Substitutions in a minibinder against gamma-aminobutyric acid receptor-associated protein-like 3

The binder covers a surface of gamma-aminobutyric acid receptor-associated protein-like 3 where an exposed strand edge runs between helices, with hydrophobic side chains bordered by lysines and arginines. Every structure and binding outcome described here comes from computational prediction, not from measurement.

Target sequence: MKFQYKEVHPFEYRKKEGEKIRKKYPDRVPLIVEKAPKARVPDLDRRKYLVPSDLTDGQFYLLIRKRIHLRPEDALFFFVNNTIPPTSATMGQLYEDSHEEDDFLYVAYSNESVYGK

Starting design, an 80-residue minibinder: SDSFPPSSMVVIEAKNEKEAKEKVDLAIRIIKKHLRENGEKVKEFEIDLVKIKGGMLLFIYIPVKVVDPSLIITLKEALQ

Predicted structure:
């Protein structure tokens, strides 16, 4: 998946930052959250989140809907490793399964149920 | 932006809006007390309220530069 954070920052910068956060806060999950390509949803004002490892995908989904001011009828989907995560999956679980080598978990959001569409 | 490290997040449940507002007020008092006791003048924390089936969620954001484990524990113990 394509992320502006990775295009702007070289791997060594991102890895240093990810390692520092994981070392200092081992019970937290560092997320990079960005709009998927071609998605027709508002941008977030922040891309970096440090969340509890027991936060569920469903709870974070509700938070993001609020932050981008979606109406109840508006669709939203998350993508982790090009797959829609289960609602009950925790951020800790998703991190173990799908964190990148820079020690961040990357989450894309879209109004479409297929990434990049 | 340069907003990394991000705010650390604490998630608290409340059974209704009244309880949620009471927990918000208590969280604000706890965080401000902690900041004063540690010589911090920063007031860069946020709280989001999100409606869910059967209640509310509080998302409490504390800048990582001022957050520590004792504050997190105190918040969770007081607000659960």
């Amino acid at each position: 998946m394509k992320f502006q954070y990775k295009e702007v920052h070289p791997f060594e910068y991102r890895k240093k930052e990810g390692e520092k956060i994981r070392k200092k806060y081992p019970d937290r999950v560092p997320l990079i959250v960005e709009k998927a390509p071609k998605a027709r949803v508002p941008d977030l004002d922040r891309r970096k989140y440090l969340v509890p490892s027991d936060l569920t995908d469903g709870q974070f989904y509700l938070l993001i809907r609020k932050r981008i001011h979606l109406r109840p009828e508006d669709a939203l989907f998350f993508f982790v490793n090009n797959t829609i995560p289960p609602t009950s999956a925790t951020m800790g679980q998703l991190y173990e399964d799908s964190h990148e080598e820079d020690d961040f978990l990357y989450v894309a959001y879209s109004n479409e149920s297929v990434y990049g569409k | 932006s340069d907003s990394f490290p991000p705010s650390s997040m604490v998630v608290i449940e409340a059974k209704n809006e009244k309880e949620a507002k009471e927990k918000v007020d208590l969280a604000i008092r706890i965080i401000k007390k902690h900041l004063r006791e540690n010589g911090e003048k920063v007031k860069e924390f946020e709280i989001d309220l999100v409606k869910i089936k059967g209640g509310m969620l509080l998302f409490i954001y504390i800048p990582v530069k001022v957050v520590d484990p004792s504050l997190i524990i105190t918040l969770k113990e007081a607000l659960q």

Each step alters the binder and is compared with the current lead, which at first is the starting design.

1. What does V64P do in a binder loop? Result: Predicted affinity is essentially unchanged. V64 rests against target Y25 and forms a backbone hydrogen bond with it, whereas proline holds no lasting contact. The valine's interactions appear dispensable, and the starting design remains the current lead.

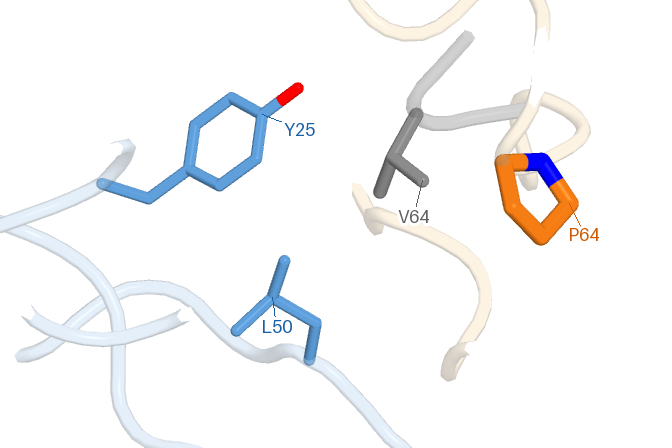
V64P, with the old side chain in gray, the new one in orange, and target Y25 and L50 in blue. Each close-up shows one of several predicted models, with close polar atoms joined by dashes; some don't hold up in repeat predictions, and the text doesn't count them.

2. How does F59M, in the binder's third strand, affect the complex? Result: It is predicted to destabilize the complex severely and is dropped. F59 lies against L63 on a target helix, and with methionine the binder cannot be placed reliably. A flexible chain probably cannot supply the broad, rigid surface of the ring.

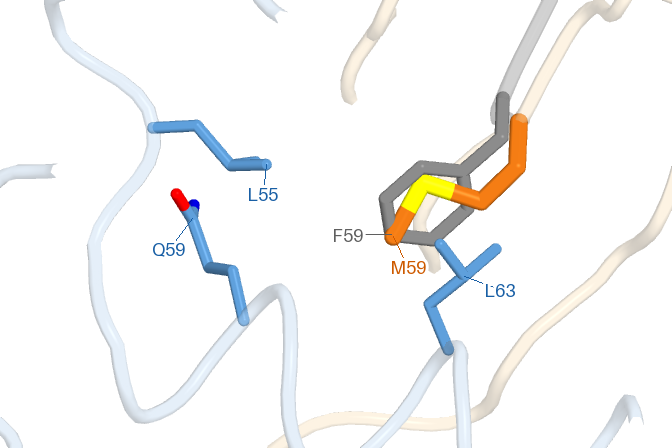
F59M beside target L55, Q59 and L63.

3. What happens when P5M, S7E, M9A and V11I are made together, in and just before the first strand? Result: Computed binding goes down sharply, and the set is discarded. Binder P5 and S7 only graze the target, and V11 meets target P52. Binder M9 makes backbone hydrogen bonds with target R28 and L50 and nestles among V51, P52 and L63. The variant has no dependable binding arrangement. Shortening M9 is a plausible cause, but this step does not isolate it.

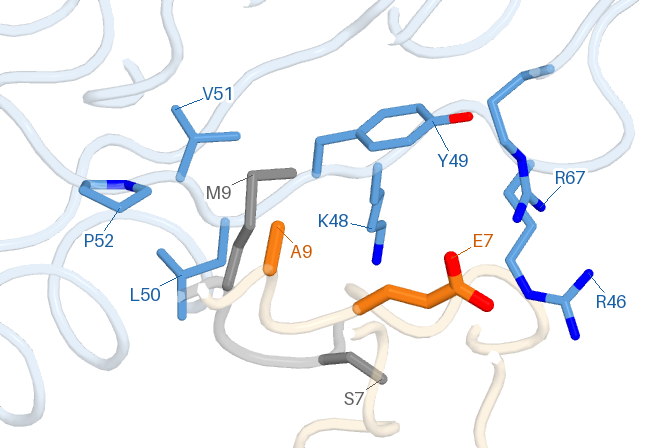
M9A and S7E near target R46, K48, Y49, L50, V51, P52 and R67.

4. What follows from F4I in the N-terminal loop? Result: The substitution is predicted to be harmless but brings no gain, so it is not kept. F4 contacts target E17, I21, K48 and F104, while isoleucine only brushes D45 and K48. The ring seems to contribute less than its contacts suggest.

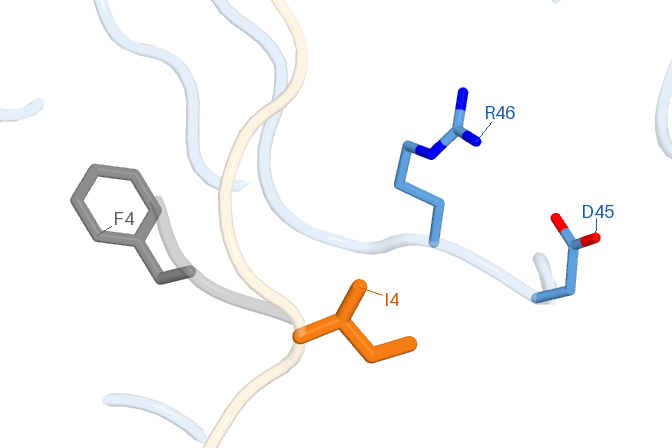
F4I near target D45 and R46, with the old binder overlaid on the new pose.

5. How does D48E fare in the second strand? Result: The modelled interaction is about as strong as before, and the current lead stands. Aspartate touches target L63 and forms salt bridges with K66 and R67. The longer glutamate keeps the R67 bridge and lies against K66, so either acid appears to suit this basic patch.

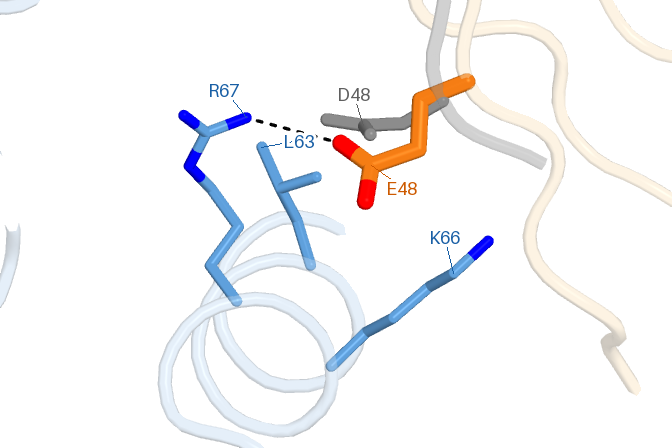
D48E with target L63, K66 and R67.

6. What is the effect of M9H in the first strand? Result: Predicted affinity decreases steeply, so methionine stays. M9 pairs with the target's strand at L50 and reaches V51, P52 and L63, but the histidine variant has no well-defined placement. This hydrophobic site probably accommodates a rigid, polar ring poorly.

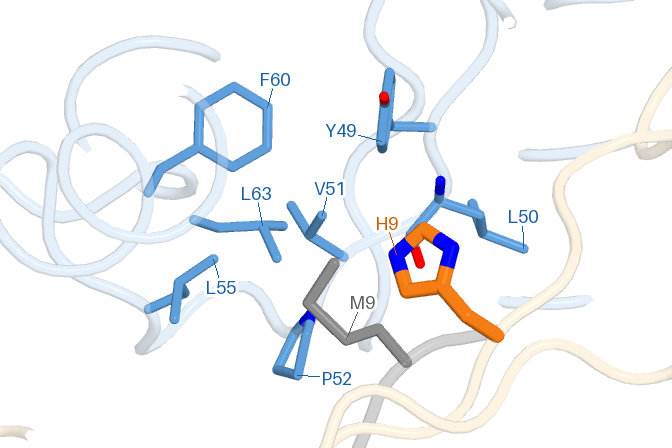
M9H among target Y49, L50, V51, P52, L55, F60 and L63.

7. What does F4V do to the N-terminal loop's interface? Result: Computed binding holds level, and the current lead is unchanged. Valine gives up the ring's contacts without finding steady ones of its own, while binder D2 comes to touch target H9. As in step 4, the phenylalanine looks unnecessary.

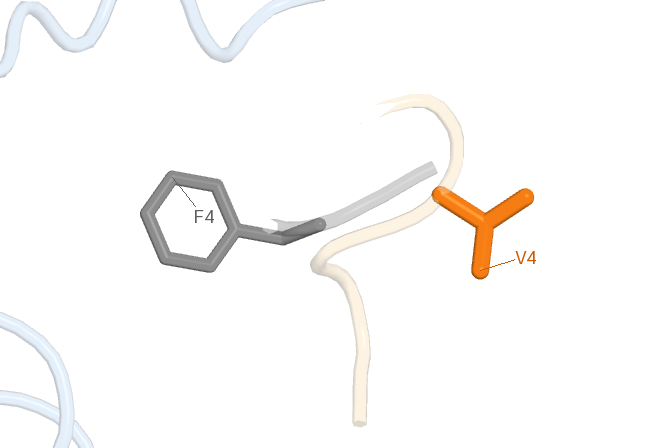
F4V, with the old binder overlaid on the new pose and no target residue near enough to draw.

8. How does the complex respond to the loop substitution V67K? Result: Predicted affinity hardly moves, and lysine is not adopted. Valine sits against target Y25, whereas lysine only skims K24 and Y25. Elsewhere, binder S7 gains a hydrogen bond to target R46 and binder D48 loses its bridge to target K66, changes that may offset each other.

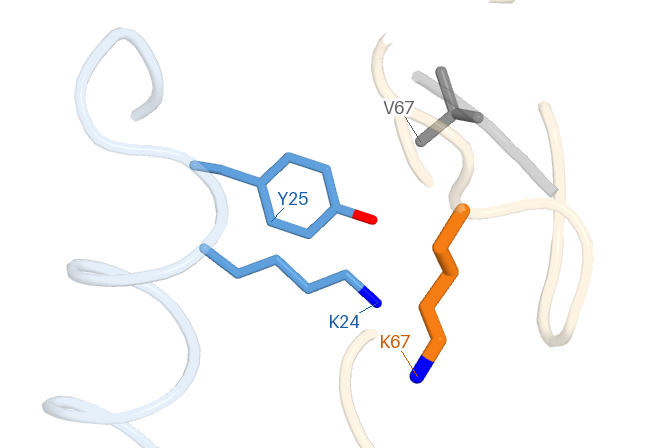
V67K next to target K24 and Y25.

9. What comes of S7Y in the first strand? Result: It is predicted to be neutral, so serine remains. Serine has only a glancing contact with target L50, while tyrosine leans on R46 and pairs its backbone with L50. There seems to be room for a large side chain, but contacts also come and go elsewhere, with no net benefit.

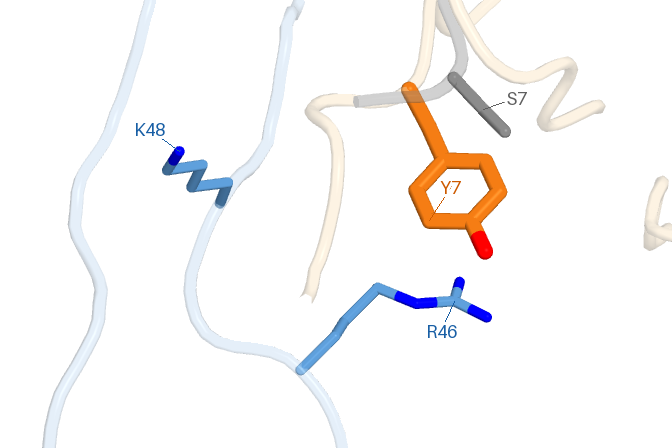
S7Y beside target R46 and K48.

10. What happens with F4D in the N-terminal loop? Result: Predicted affinity increases, and this design becomes the current lead. The ring's contacts give way to a backbone hydrogen bond with target K48. Binder D2 and P6 gain contacts with target R47 and I21, respectively, and binder S7 hydrogen-bonds to target R46. Since isoleucine and valine bring no gain, the benefit probably comes from an acidic, polar residue near this basic stretch rather than from removing the ring.

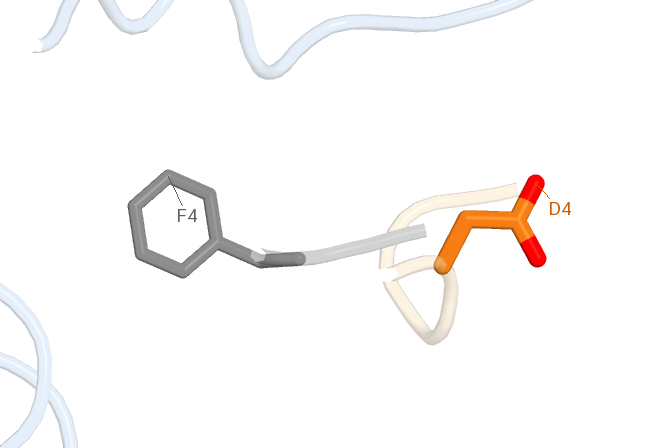
F4D, with the old binder superimposed on the new pose and no target residue close enough to show.

11. How does S7E fare on its own? Result: The modelled interaction gets weaker, and the substitution is set aside. Serine's hydrogen bond to target R46 becomes a salt bridge, and backbone pairing with target L50 persists. These contacts look favorable and do not explain the loss.

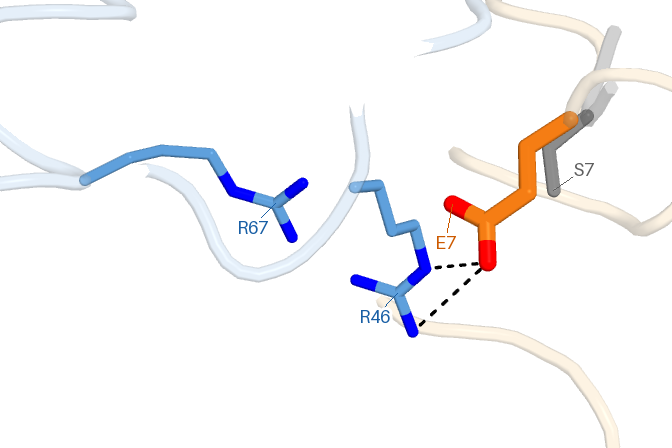
S7E with target R46 and R67.

12. What does K76L do in the second helix? Result: It is predicted to be harmful, so lysine stays. K76 lies close to the like charge of target R28, which leucine only just reaches. Removing a repulsion would be expected to help, so the contacts leave this outcome unexplained.

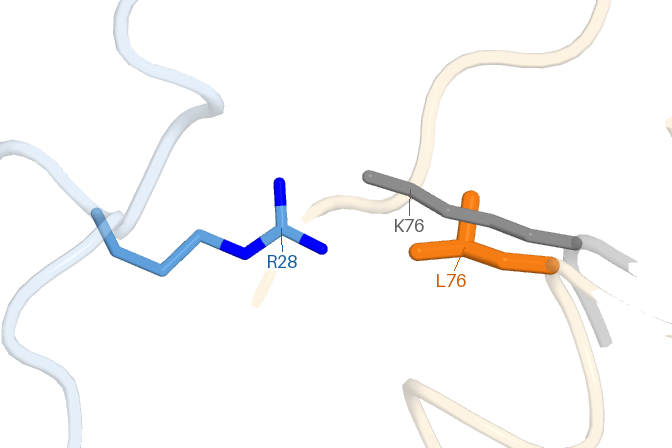
K76L near target R28.

13. What is the effect of D48S in the second strand? Result: Computed binding goes down, and aspartate is retained. In the current lead, D48 contacts target L63 and K66 and bridges to R67, whereas serine merely grazes L63 and R67. Binder E46 also loses its bridge to target R46. With glutamate tolerated in step 5, this suggests that the position benefits from a negative charge.

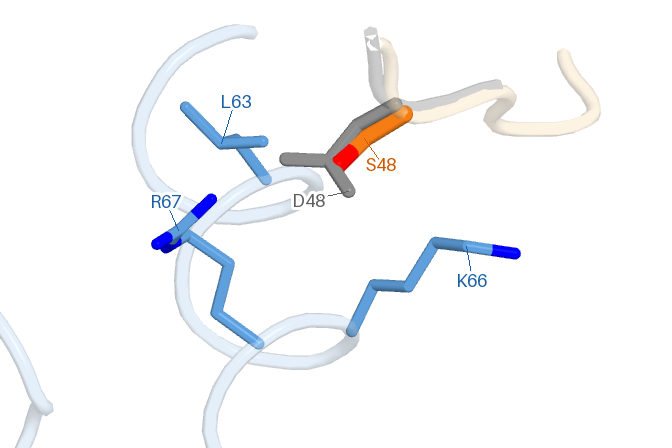
D48S beside target L63, K66 and R67.

14. How does S8V, in the first strand, affect the complex? Result: It is predicted to stabilize the complex and is carried forward. Serine makes only marginal contact with target R28 and L50, while valine settles against Y25 and R28. Other binder contacts with Y25 rearrange. Added nonpolar surface and valine's preference for strands may both contribute.

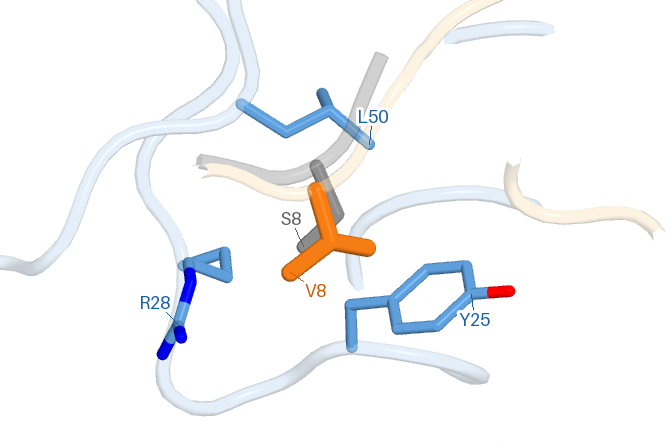
S8V with target Y25, R28 and L50.

15. What follows from P6E, just before the first strand? Result: The modelled interaction gets stronger, giving a new current lead. Proline touches target K48 and L50. Glutamate stays against K48 and adds a salt bridge to it, which apparently outweighs the nearby negative charge of target E17.

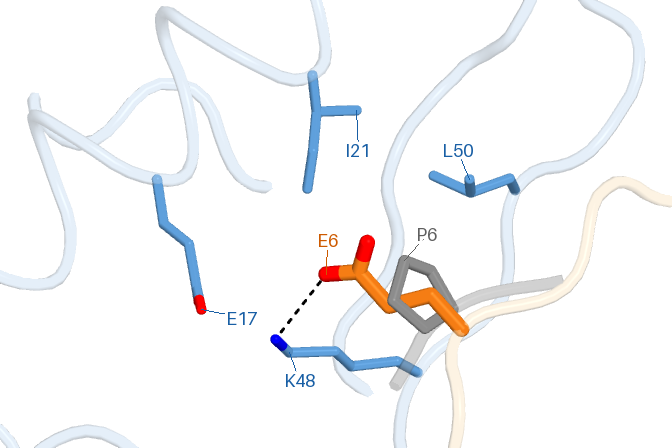
P6E among target E17, I21, K48 and L50.

16. What happens when D4F, S7E, V8S and Y61S are combined? Result: Predicted affinity decreases, and none is kept. Binder E7 gains salt bridges to target R46 and R67 and backbone pairing with K48 and L50. However, binder position 4 loses its hydrogen bond to the backbone of target R47, and position 8 trades target Y25 and R28 for L50. In the third strand, position 61 exchanges contact with target R46 and Y49 for a hydrogen bond to R67. Reversing two earlier gains plausibly matters, though the blame cannot be apportioned.

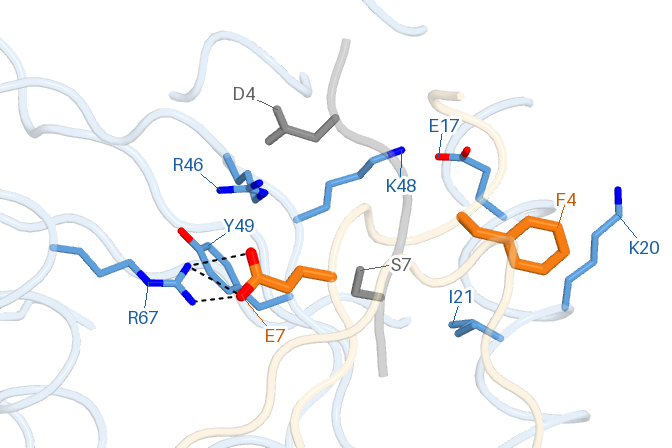
S7E and D4F near target E17, K20, I21, R46, K48, Y49 and R67.

17. What do S3P, P5E, S7E and M9L do together? Result: Computed binding goes up, and all four enter the current lead. The binder shifts on the target. Position 3, previously without a steady contact, pairs its backbone with target R47, and position 5 swaps a backbone hydrogen bond to target R46 for a salt bridge. Binder E7 replaces serine's hydrogen bond with bridges to target R46 and R67 and backbone pairing with K48 and L50. Binder L9 keeps methionine's contacts and adds target L55 and L63. Meanwhile, the E6 salt bridge and the V8 contacts gained earlier by the binder disappear. No single substitution can take the credit, and S7E may either depend on its neighbors or be carried by them.

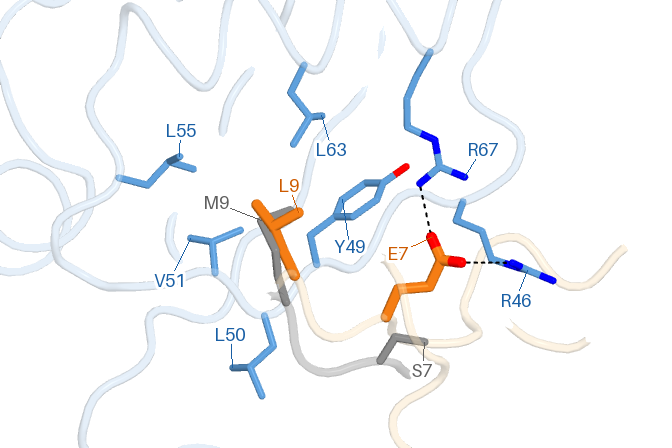
M9L and S7E with target R46, Y49, L50, V51, L55, L63 and R67.

18. How does the combination of D2Q, V8D, F59V and Y61D fare? Result: It is predicted to be very harmful and is rejected. Binder D8 and D61 form salt bridges with target R28 and R67, respectively, but position 61 loses target L63 and position 59 loses target L62. Binder Q2 lacks aspartate's backbone hydrogen bond to target R46, and binder L9 lets go of target R28 and P52. New charge pairs seem unable to replace aromatic packing, which fits the sensitivity of F59 in step 2, although the four effects cannot be separated.

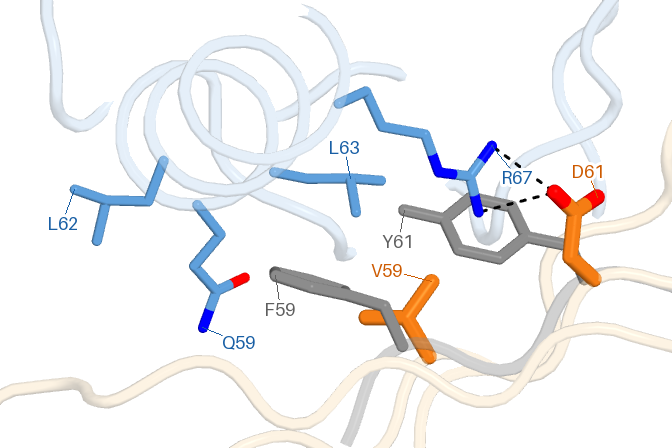
Y61D and F59V beside target Q59, L62, L63 and R67.

The best design overall comes from step 17 and carries S3P, F4D, P5E, P6E, S7E, S8V and M9L. Its interface is modelled with confidence, and its predicted binding is far stronger than that of the starting design.

Final sequence: SDPDEEEVLVVIEAKNEKEAKEKVDLAIRIIKKHLRENGEKVKEFEIDLVKIKGGMLLFIYIPVKVVDPSLIITLKEALQ

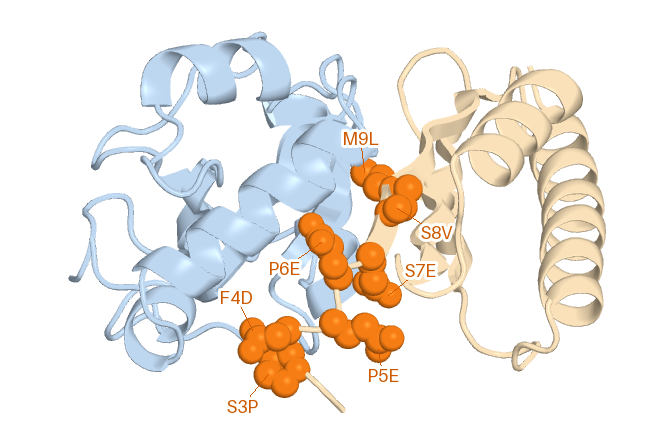
The whole final complex, with the target in pale blue, the binder in pale orange, and side chains that differ from the start as orange spheres.

The predictions favor a binder whose first strand pairs with target K48 and L50 and carries a sizeable nonpolar side chain, leucine or methionine, at position 9 to meet target V51, P52 and L63. They prefer valine to serine at binder position 8 and support keeping F59 against the target helix bearing L62 and L63. Binder Y61 lies alongside, though its contribution is never isolated.

Around this core, the predictions favor acidic residues facing the target's basic rim. Binder D4 and E6 each help individually, E5 and E7 belong to a favorable combination, and position 48 accepts either acid near target K66 and R67. They disfavor histidine at binder position 9, methionine at 59, serine at 48, leucine at 76 and glutamate introduced alone at 7. They also caution against giving up hydrophobic packing for extra salt bridges.